# Substitutions in a strand-pairing minibinder against a radical SAM protein

## The starting design and how it sits

The target is a radical SAM protein from *Candidatus* Bathyarchaeota archaeon, possibly a single domain of it. Proteins of this family typically use an iron-sulfur cluster and S-adenosylmethionine to start radical chemistry.

Target sequence: MKKLVGVTKVAYKIIQIKLKKKLPILSSADIANSCNLKCKHCYWWLNRTPRKELSADEWRNVVREKFVKNDVMSISLTGGEPLLRPDVIEAILSEMKWRYVTIVTNGTLPLVDFGAGYFISIDGTESIHDAIRDEKTYRKVKQNVLDHPEVNVVINMTINSLNYGCVEDVADEWYILARAFTFQLLTHGNN

The binder is a 65-residue minibinder.

Starting design: SSKLKLLKSKEKKIGNITIEKYLYEQDGEKYLLTITTEDLDDKGNTMITIFLELPRDGLEEKFDN

A model of the two together, with the target as the first chain:
Amino acid sequence: MKKLVGVTKVAYKIIQIKLKKKLPILSSADIANSCNLKCKHCYWWLNRTPRKELSADEWRNVVREKFVKNDVMSISLTGGEPLLRPDVIEAILSEMKWRYVTIVTNGTLPLVDFGAGYFISIDGTESIHDAIRDEKTYRKVKQNVLDHPEVNVVINMTINSLNYGCVEDVADEWYILARAFTFQLLTHGNN
Amino acid sequence: SSKLKLLKSKEKKIGNITIEKYLYEQDGEKYLLTITTEDLDDKGNTMITIFLELPRDGLEEKFDN
């Protein structure tokens, strides 16, 4: 079924063009220093350093002093798995109020409706996603999204050498469930 | 299947960030593609974010803003 073929081809072509060019950064807040998945090749686990997690009240202060006072309009909540810290999510939302908060999650935990947007991390088609995660999670993620139709879902795909060919297939499979797609890639300039 | 049509496009630069917006139409539905390129340093490192929004009310107004 060719639901998004034209638009996804444009997005895929842009990805291919940008892979020959240069790269950027986004603002994020790493709120959890643990994850419910043990991906053998996950960059988060490979680069993890022991860090003291902030309390919910400490996060309220950080958000107020560092983000709200500086007119930051949007925060992406990241980490290992931010859904392991619902207390922190609620604290941040209370300080952000009408501003945009997104939760970047692996999607394997219940998608509690905090009133924030969800960026569900999908690394490719089922076989590629499960291979990258080194754990069979794809079907659980899809079932969790199906179980929470009230939640706004954005499919988030970090582009790499293993999955760049999956863009159209991921878009076609998730089209009816998602409000949007985001594809992110880090490219290096000439050294 | 119907043809994908580009209705409008624009580009805006804010410091080290370039934002490109493309409003497409296919089968009577509108799609907004936003490409954000942020230069991270003087060494040529950049982040590219491609955000594809599916049809909804107010999408064309979002392009205009």
């Amino acid at each position: 079924m060719k639901k998004l073929v034209g638009v996804t081809k444009v997005a895929y072509k842009i990805i291919q063009i940008k892979l020959k060019k240069k790269l950027p950064i986004l603002s994020s807040a790493d709120i959890a220093n643990s994850c419910n998945l043990k991906c053998k090749h996950c960059y988060w686990w490979l680069n993890r350093t022991p860090r003291k997690e902030l309390s919910a009240d400490e996060w309220r202060n950080v958000v107020r002093e560092k983000f709200v006072k500086n007119d930051v309009m949007s925060i992406s909540l990241t980490g290992g798995e931010p859904l392991l810290r619902p207390d922190v999510i609620e604290a941040i939302l209370s300080e952000m109020k009408w501003r945009y908060v997104t939760i970047v999650t692996n999607g394997t935990l219940p998608l509690v409706d905090f009133g924030a947007g969800y960026f569900i991390s999908i690394d490719g088609t089922e076989s590629i996603h499960d291979a990258i995660r080194d754990e069979k999670t794809y079907r659980k993620v899809k079932q969790n999204v199906l179980d929470h139709p009230e939640v706004n879902v954005v499919i988030n795909m970090t582009i790499n050498s293993l999955n760049y060919g999956c863009v159209e297939d991921v878009a076609d499979e998730w089209y009816i469930l998602a409000r949007a797609f985001t594809f992110q890639l880090l490219t290096h300039g000439n050294n | 299947s119907s043809k994908l049509k580009l209705l409008k496009s624009k580009e805006k630069k804010i410091g080290n960030i370039t934002i490109e917006k493309y409003l497409y139409e296919q089968d009577g539905e509108k799609y907004l593609l936003t490409i954000t390129t942020e230069d991270l340093d003087d060494k040529g490192n950049t982040m590219i974010t491609i955000f594809l929004e599916l049809p909804r009310d107010g999408l064309e107004e979002k392009f205009d803003n």

Every structure and every outcome described here is computed by a predictive model; none has been tested at the bench.

The starting design sits against the target mainly through its fourth strand, residues 46 to 52. This strand lines up with the target strand that runs from A180 to T187, and the two run in opposite directions. Backbone hydrogen bonds join binder T46, I48, I50 and L52 to target T187, L185, F183 and F181, and the pairing continues into the loops, with G44 on G189 and L54 on R179. Between these rungs, binder F51 lies against target F119, A180 and T182. At one end, binder N45 hydrogen-bonds to target H188. At the other, binder L54 rests on target Y175, R179 and F181, while binder R56 sits close to R179, which has the same charge.

## L54K

The L54K mutant is predicted to be neutral, and the starting design remains the running best. Residue 54 lies in the loop just after strand 4. The original leucine covers target Y175, R179 and F181 and pairs through its backbone with R179. The new lysine still lies along Y175 and R179, and its side chain hydrogen-bonds to the backbone of Y175 and A178, but the contact with F181 and the backbone pairing are gone. The pose also shifts, and binder Y31 now hydrogen-bonds to Y175. Polar contacts gained may roughly offset the contacts lost.

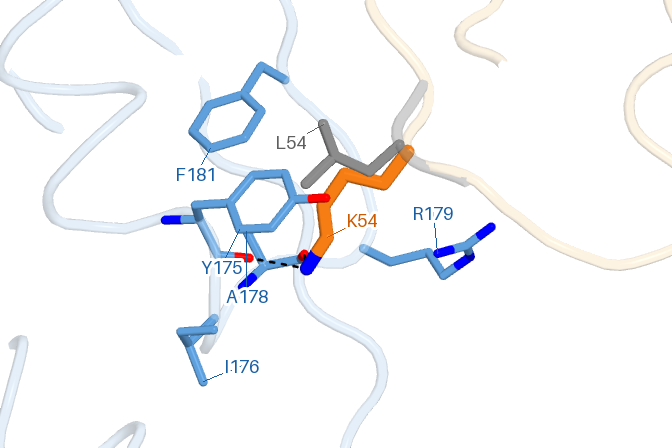
Close-up of L54K, with the old binder laid onto the new pose: old side chain gray, new one orange, and target residues Y175, I176, A178, R179 and F181 blue. In every panel, a dashed line is a polar contact in that particular model; the text counts only contacts that most of the models share.

## N45Q, M47F and L54K

This triple mutant, also built on the starting design, is predicted to be neutral as well, so nothing is carried forward. In the loop before strand 4, N45 gives up its hydrogen bond to target H188, and Q45 instead lies against L186 and H188. Within the strand, M47 makes only light contact with target L185 and L186, whereas F47 covers Q184, L185 and L186. K54 again hydrogen-bonds to the backbone of Y175 and A178, this time keeping its backbone pairing with R179. The larger aromatic contact looks favorable, yet the contacts do not show why the sum comes out level.

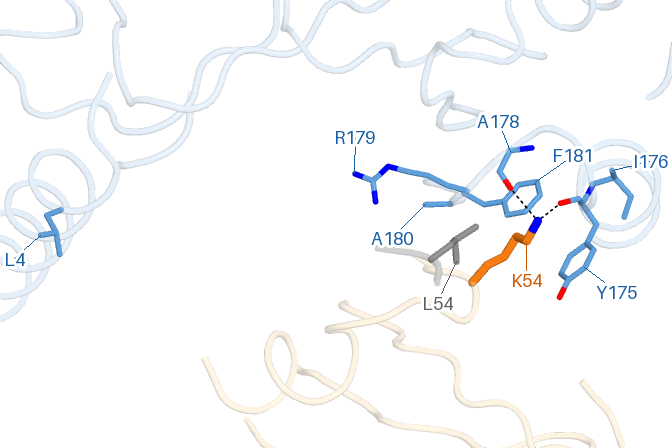
Close-up of L54K in the triple mutant, with target residues L4, Y175, I176, A178, R179, A180 and F181.

## Q26L, E38G and L52K

Together, these three substitutions are predicted to be deleterious, and the starting design stays in place. Q26, in strand 2, and E38, in strand 3, have no steady contact with the target beforehand. L52, in strand 4, does: it lies on target F181 and pairs with it through the backbone. The mutant's placement is not predicted reliably, so its new contacts cannot be read. A charged lysine is probably a poor replacement for leucine beside the aromatic F181, although the trial does not separate L52K from its two companions.

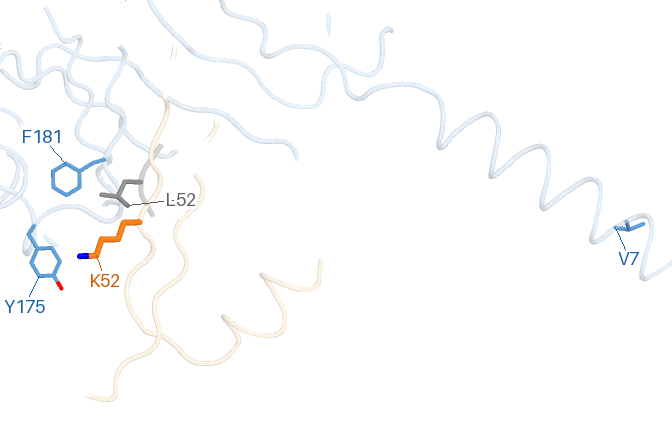
Close-up of L52K, with target residues V7, Y175 and F181.

## T46Q, M47F and L54K

This mutant is predicted to bind more tightly than the starting design and becomes the running best, so all three substitutions are carried forward. At the start of strand 4, Q46 keeps the backbone pairing that T46 made with target T187. F47 replaces the light touch of methionine with broad contact on Q184 and L185. K54 hydrogen-bonds to the backbone of Y175 and A178, lies along Y175 and R179, and retains the backbone pairing with R179. The pose shifts too: binder N45 now reaches the backbone of G189, and F51 lies on F181. The extra aromatic surface at 47 may contribute, but M47F and L54K were also present in the neutral triple mutant, so the gain cannot be assigned to either alone.

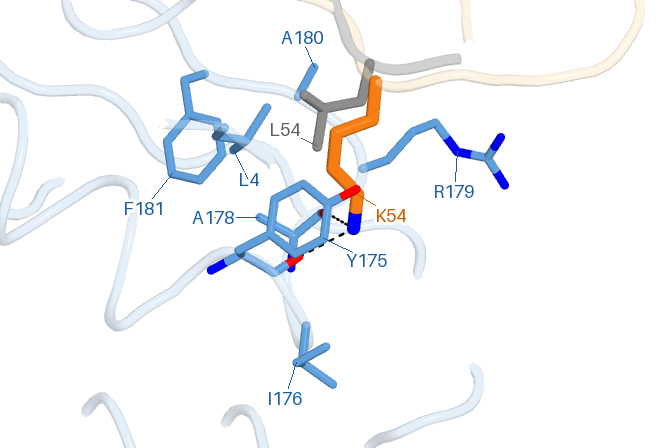
Close-up of L54K in the mutant that also carries T46Q and M47F, with target residues L4, Y175, I176, A178, R179, A180 and F181.

## I19T, L40M and N45Q

Added to the running best, these three are expected to help, and they too are carried forward. I19, in strand 2, has no steady target contact before or after becoming threonine. In the loop ahead of strand 4, residue 40 only grazes target L186, as leucine or as methionine. The visible change is at 45: asparagine's hydrogen bonds to H188 and to the backbone of G189 disappear, and glutamine lies against I25 instead. Glutamine's longer side chain may suit that contact, but the three substitutions were not tested apart.

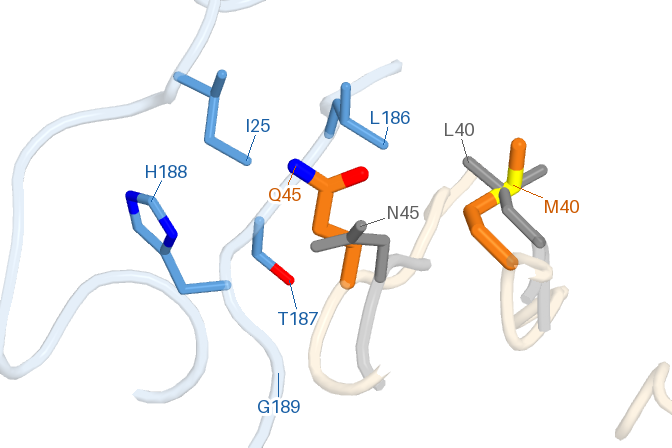
Close-up of N45Q and L40M, with target residues I25, L186, T187, H188 and G189.

## K54P

On its own, K54P is predicted to be strongly deleterious, and lysine stays at 54. In the running best, that lysine hydrogen-bonds to the backbone of Y175 and A178, rests on Y175 and R179, and pairs with R179 through its own backbone. No dependable pose emerges for the proline mutant. A likely reason is that proline has no long polar side chain with which to replace the hydrogen bonds to Y175 and A178.

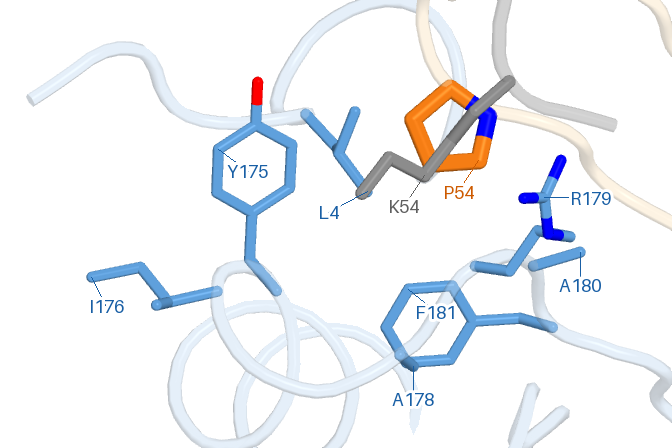
Close-up of K54P, with target residues L4, Y175, I176, A178, R179, A180 and F181.

## I35V

I35V is predicted to bind much more tightly than the running best and takes its place, valine included. Residue 35 lies in strand 3 and touches target I14, which belongs to a helix. Valine, one carbon smaller, makes the same contact. The only other recorded change is the loss of a salt bridge between binder E29 and target K3, which would not be expected to help. The contacts therefore leave this large predicted gain unexplained.

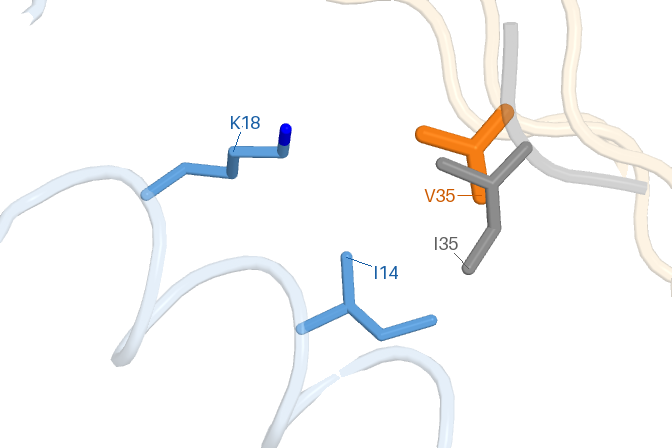
Close-up of I35V, with target residues I14 and K18.

## K43D, Q46T and K54P

Combined, these substitutions are expected to hurt badly, and the running best is unchanged. K43, in the loop before strand 4, makes a hydrogen bond to N191 through its backbone. Q46 is tied to T187 through its backbone and lies against G189, while K54 makes the polar contacts already described. The mutant has no trustworthy pose. Loss of the lysine at 54 probably contributes, since K54P alone was strongly deleterious in the earlier background; the shares of K43D and Q46T remain unknown.

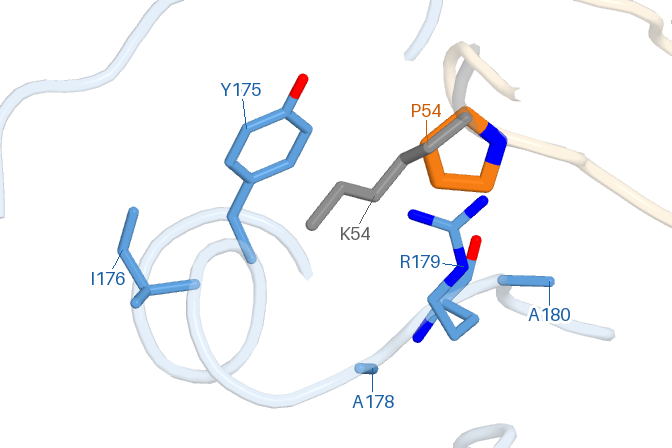
Close-up of K54P from the triple mutant, laid onto the earlier design's pose, with target residues Y175, I176, A178, R179 and A180.

## S2D, D57K and L59I

The S2D, D57K and L59I mutant is predicted to be neutral, and none of the three is kept. S2 is in the loop at the start of the chain, D57 in the loop after strand 4, and L59 in the helix that follows. None has a steady contact with the target before or after substitution. Binder Y31 does come to lie on target Y175, but with no clear predicted benefit. A neutral result is unsurprising for three positions away from the interface.

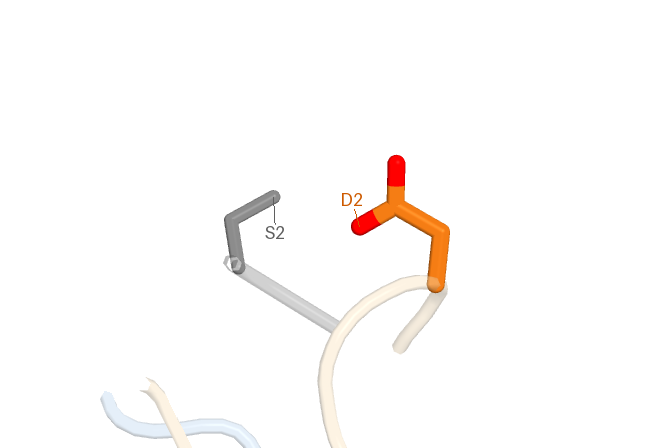
Close-up of S2D, with the old binder laid onto the new pose and no target residue close enough to be drawn.

## E53W, P55G and R56K

This mutant is predicted to bind far more weakly than the running best, which stands. E53, at the end of strand 4, lightly touches target R179 and A180. P55, in the loop beyond, makes a backbone hydrogen bond to R179, and R56 brushes the same residue. The new pose is too uncertain to interpret. Replacing E53 removes a negative charge near the positive R179, one possible cost among three changes made at once.

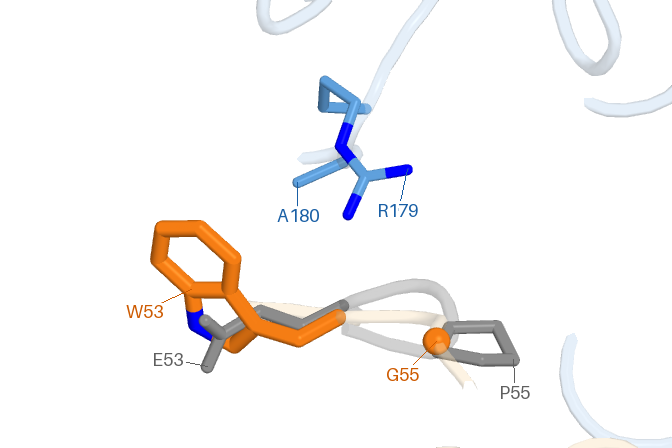
Close-up of E53W and P55G, laid onto the earlier design's pose, with target residues R179 and A180.

## L4F, I17E and Q45N

As a group, L4F, I17E and Q45N are expected to hurt, so the running best is retained. L4, in the loop near the start of the chain, lies on target G6 and V7; phenylalanine keeps both contacts and adds V10. In strand 2, E17 comes near target K38, where isoleucine had no steady contact. Residue 45 trades its contact with I25 and L186 for a hydrogen bond to the backbone of G189. Elsewhere, binder L33 gains contact with V10, while Q46 comes away from G189. The lost apolar contact at 45 may matter, but the trial does not isolate it.

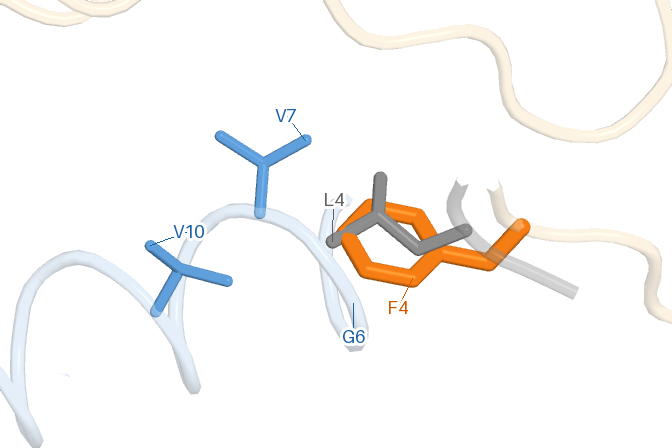
Close-up of L4F, with target residues G6, V7 and V10.

## F47K

The single substitution F47K is predicted to be strongly deleterious, and phenylalanine remains. In the running best, F47 lies across target I31, Q184, L185 and L186. Lysine keeps only slight contact with the last three and none with I31, and the neighboring I48 loses its contact with T187. The simplest inference is that a charged side chain is a poor match for a patch rich in leucine and isoleucine.

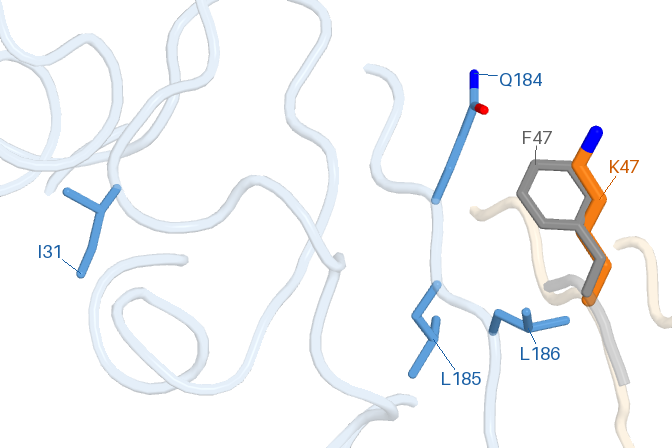
Close-up of F47K, with target residues I31, Q184, L185 and L186.

## Y31I, F47V and E53I

Here too the mutant is predicted to bind far more weakly, and the running best is untouched. Y31, in strand 3, rests on target V7; F47 covers I31, Q184, L185 and L186; E53 lightly touches R179 and A180. The mutant's own contacts cannot be read with confidence. Valine is much smaller than phenylalanine and would probably cover less of the patch at 47, though Y31I and E53I may be equally to blame.

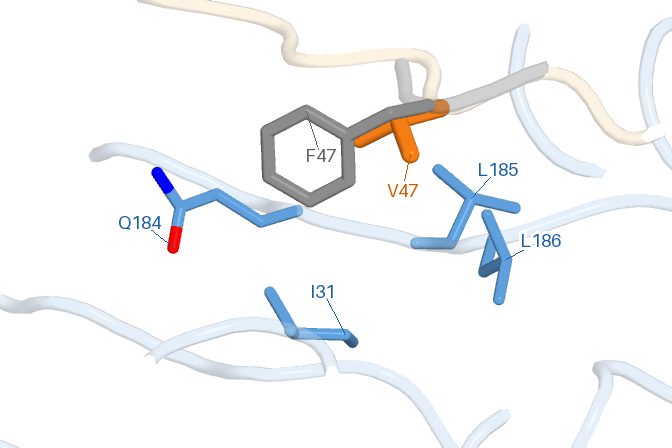
Close-up of F47V, laid onto the earlier design's pose, with target residues I31, Q184, L185 and L186.

## E20V, E53A and R56E

Taken together, E20V, E53A and R56E are predicted to be strongly deleterious, leaving the running best as it was. E20, in strand 2, makes slight contact with target K18, and E53 and R56 do the same with R179. No reliable pose is available. Two of the changes remove a negative charge near a positive target residue, which may cost something, while R56E places one near R179; their separate effects are unresolved.

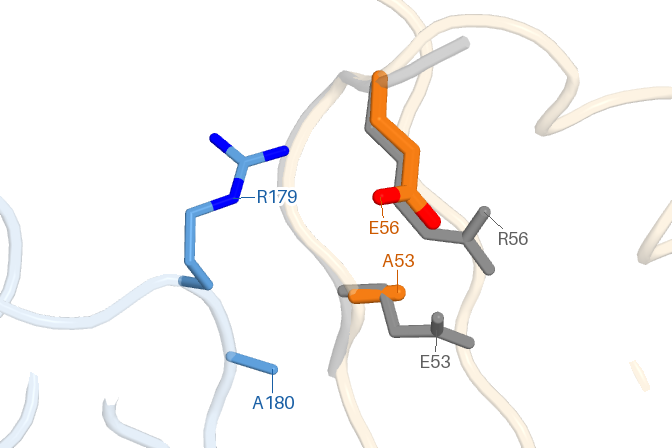
Close-up of E53A and R56E, laid onto the earlier design's pose, with target residues R179 and A180.

## L59I

Alone, L59I is expected to hurt badly, and leucine is kept. Residue 59, in the helix after strand 4, does not touch the target in either form. Around it, binder L33 gains contact with V10 and I50 with A11, while I48 loses T187. These small exchanges do not account for so large a predicted loss, particularly as the same substitution was part of a neutral mutant alongside S2D and D57K.

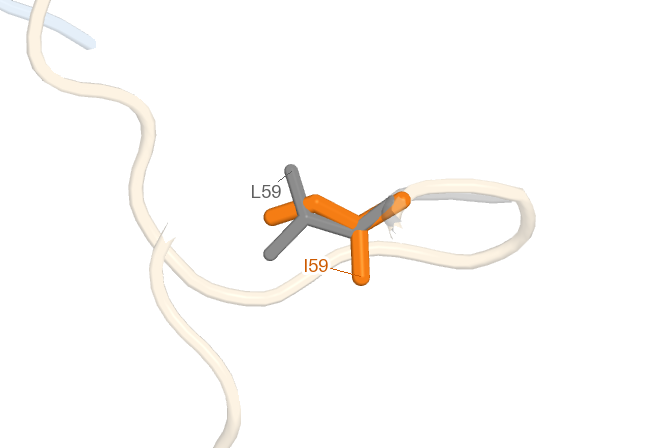
Close-up of L59I, with no target residue close enough to be drawn.

## E60D

E60D is predicted to bind more weakly than the running best, and glutamate stays. Residue 60 neighbors 59 in the same helix and has no steady target contact as glutamate or aspartate. The charge is preserved and the side chain is only one carbon shorter, so the contacts offer no explanation.

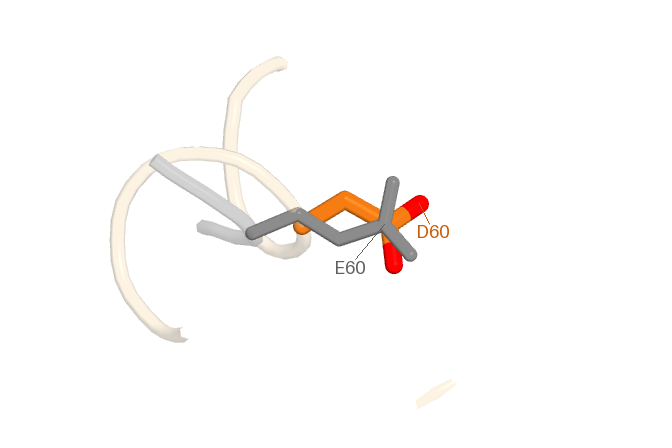
Close-up of E60D, with no target residue close enough to be drawn.

## The best design and what this target wants

The overall best is therefore the mutant reached with I35V. It carries I19T, I35V, L40M, N45Q, T46Q, M47F and L54K, and is predicted to bind much more tightly than the starting design.

Final design: SSKLKLLKSKEKKIGNITTEKYLYEQDGEKYLLTVTTEDMDDKGQQFITIFLEKPRDGLEEKFDN

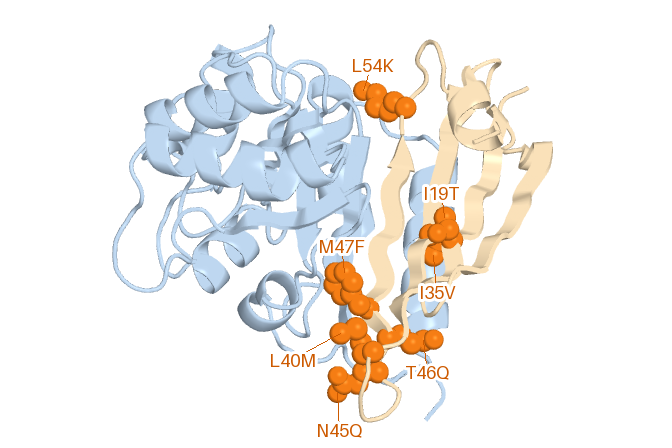
The whole final complex, with the target pale blue, the binder pale orange, and the side chains that differ from the start shown as orange spheres.

The predictions favor a binder whose strand 4 pairs along the target strand from F181 to T187, with the backbones of Q46, I48, I50 and L52 forming the rungs. Apolar side chains at 48, 50 and 52 suit the surface there; the one mutant with a lysine at 52 was predicted to be worse, though it carried two other changes.

Position 47 calls for a large aromatic side chain over I31, Q184, L185 and L186. Lysine is clearly disfavored there, and valine is suspect. Position 54 favors lysine, which reaches the backbone of Y175 and A178. Leucine was about equal to it in the starting background, but proline is to be avoided. At 45, glutamine against I25 and L186 appears in the best design, while a return to asparagine came within a weaker group.

On the helical side, a small branched side chain at 35 suits I14, and valine is strongly preferred to isoleucine for reasons the contacts do not reveal. Y31 and L4, which meet V7, are best left alone until tested singly. The same caution applies to E53, P55 and R56 near the positive R179, where every group of changes was predicted to be strongly deleterious. Finally, distance from the target does not make a position free to vary: L59I and E60D touch nothing on it, yet each alone is expected to hurt.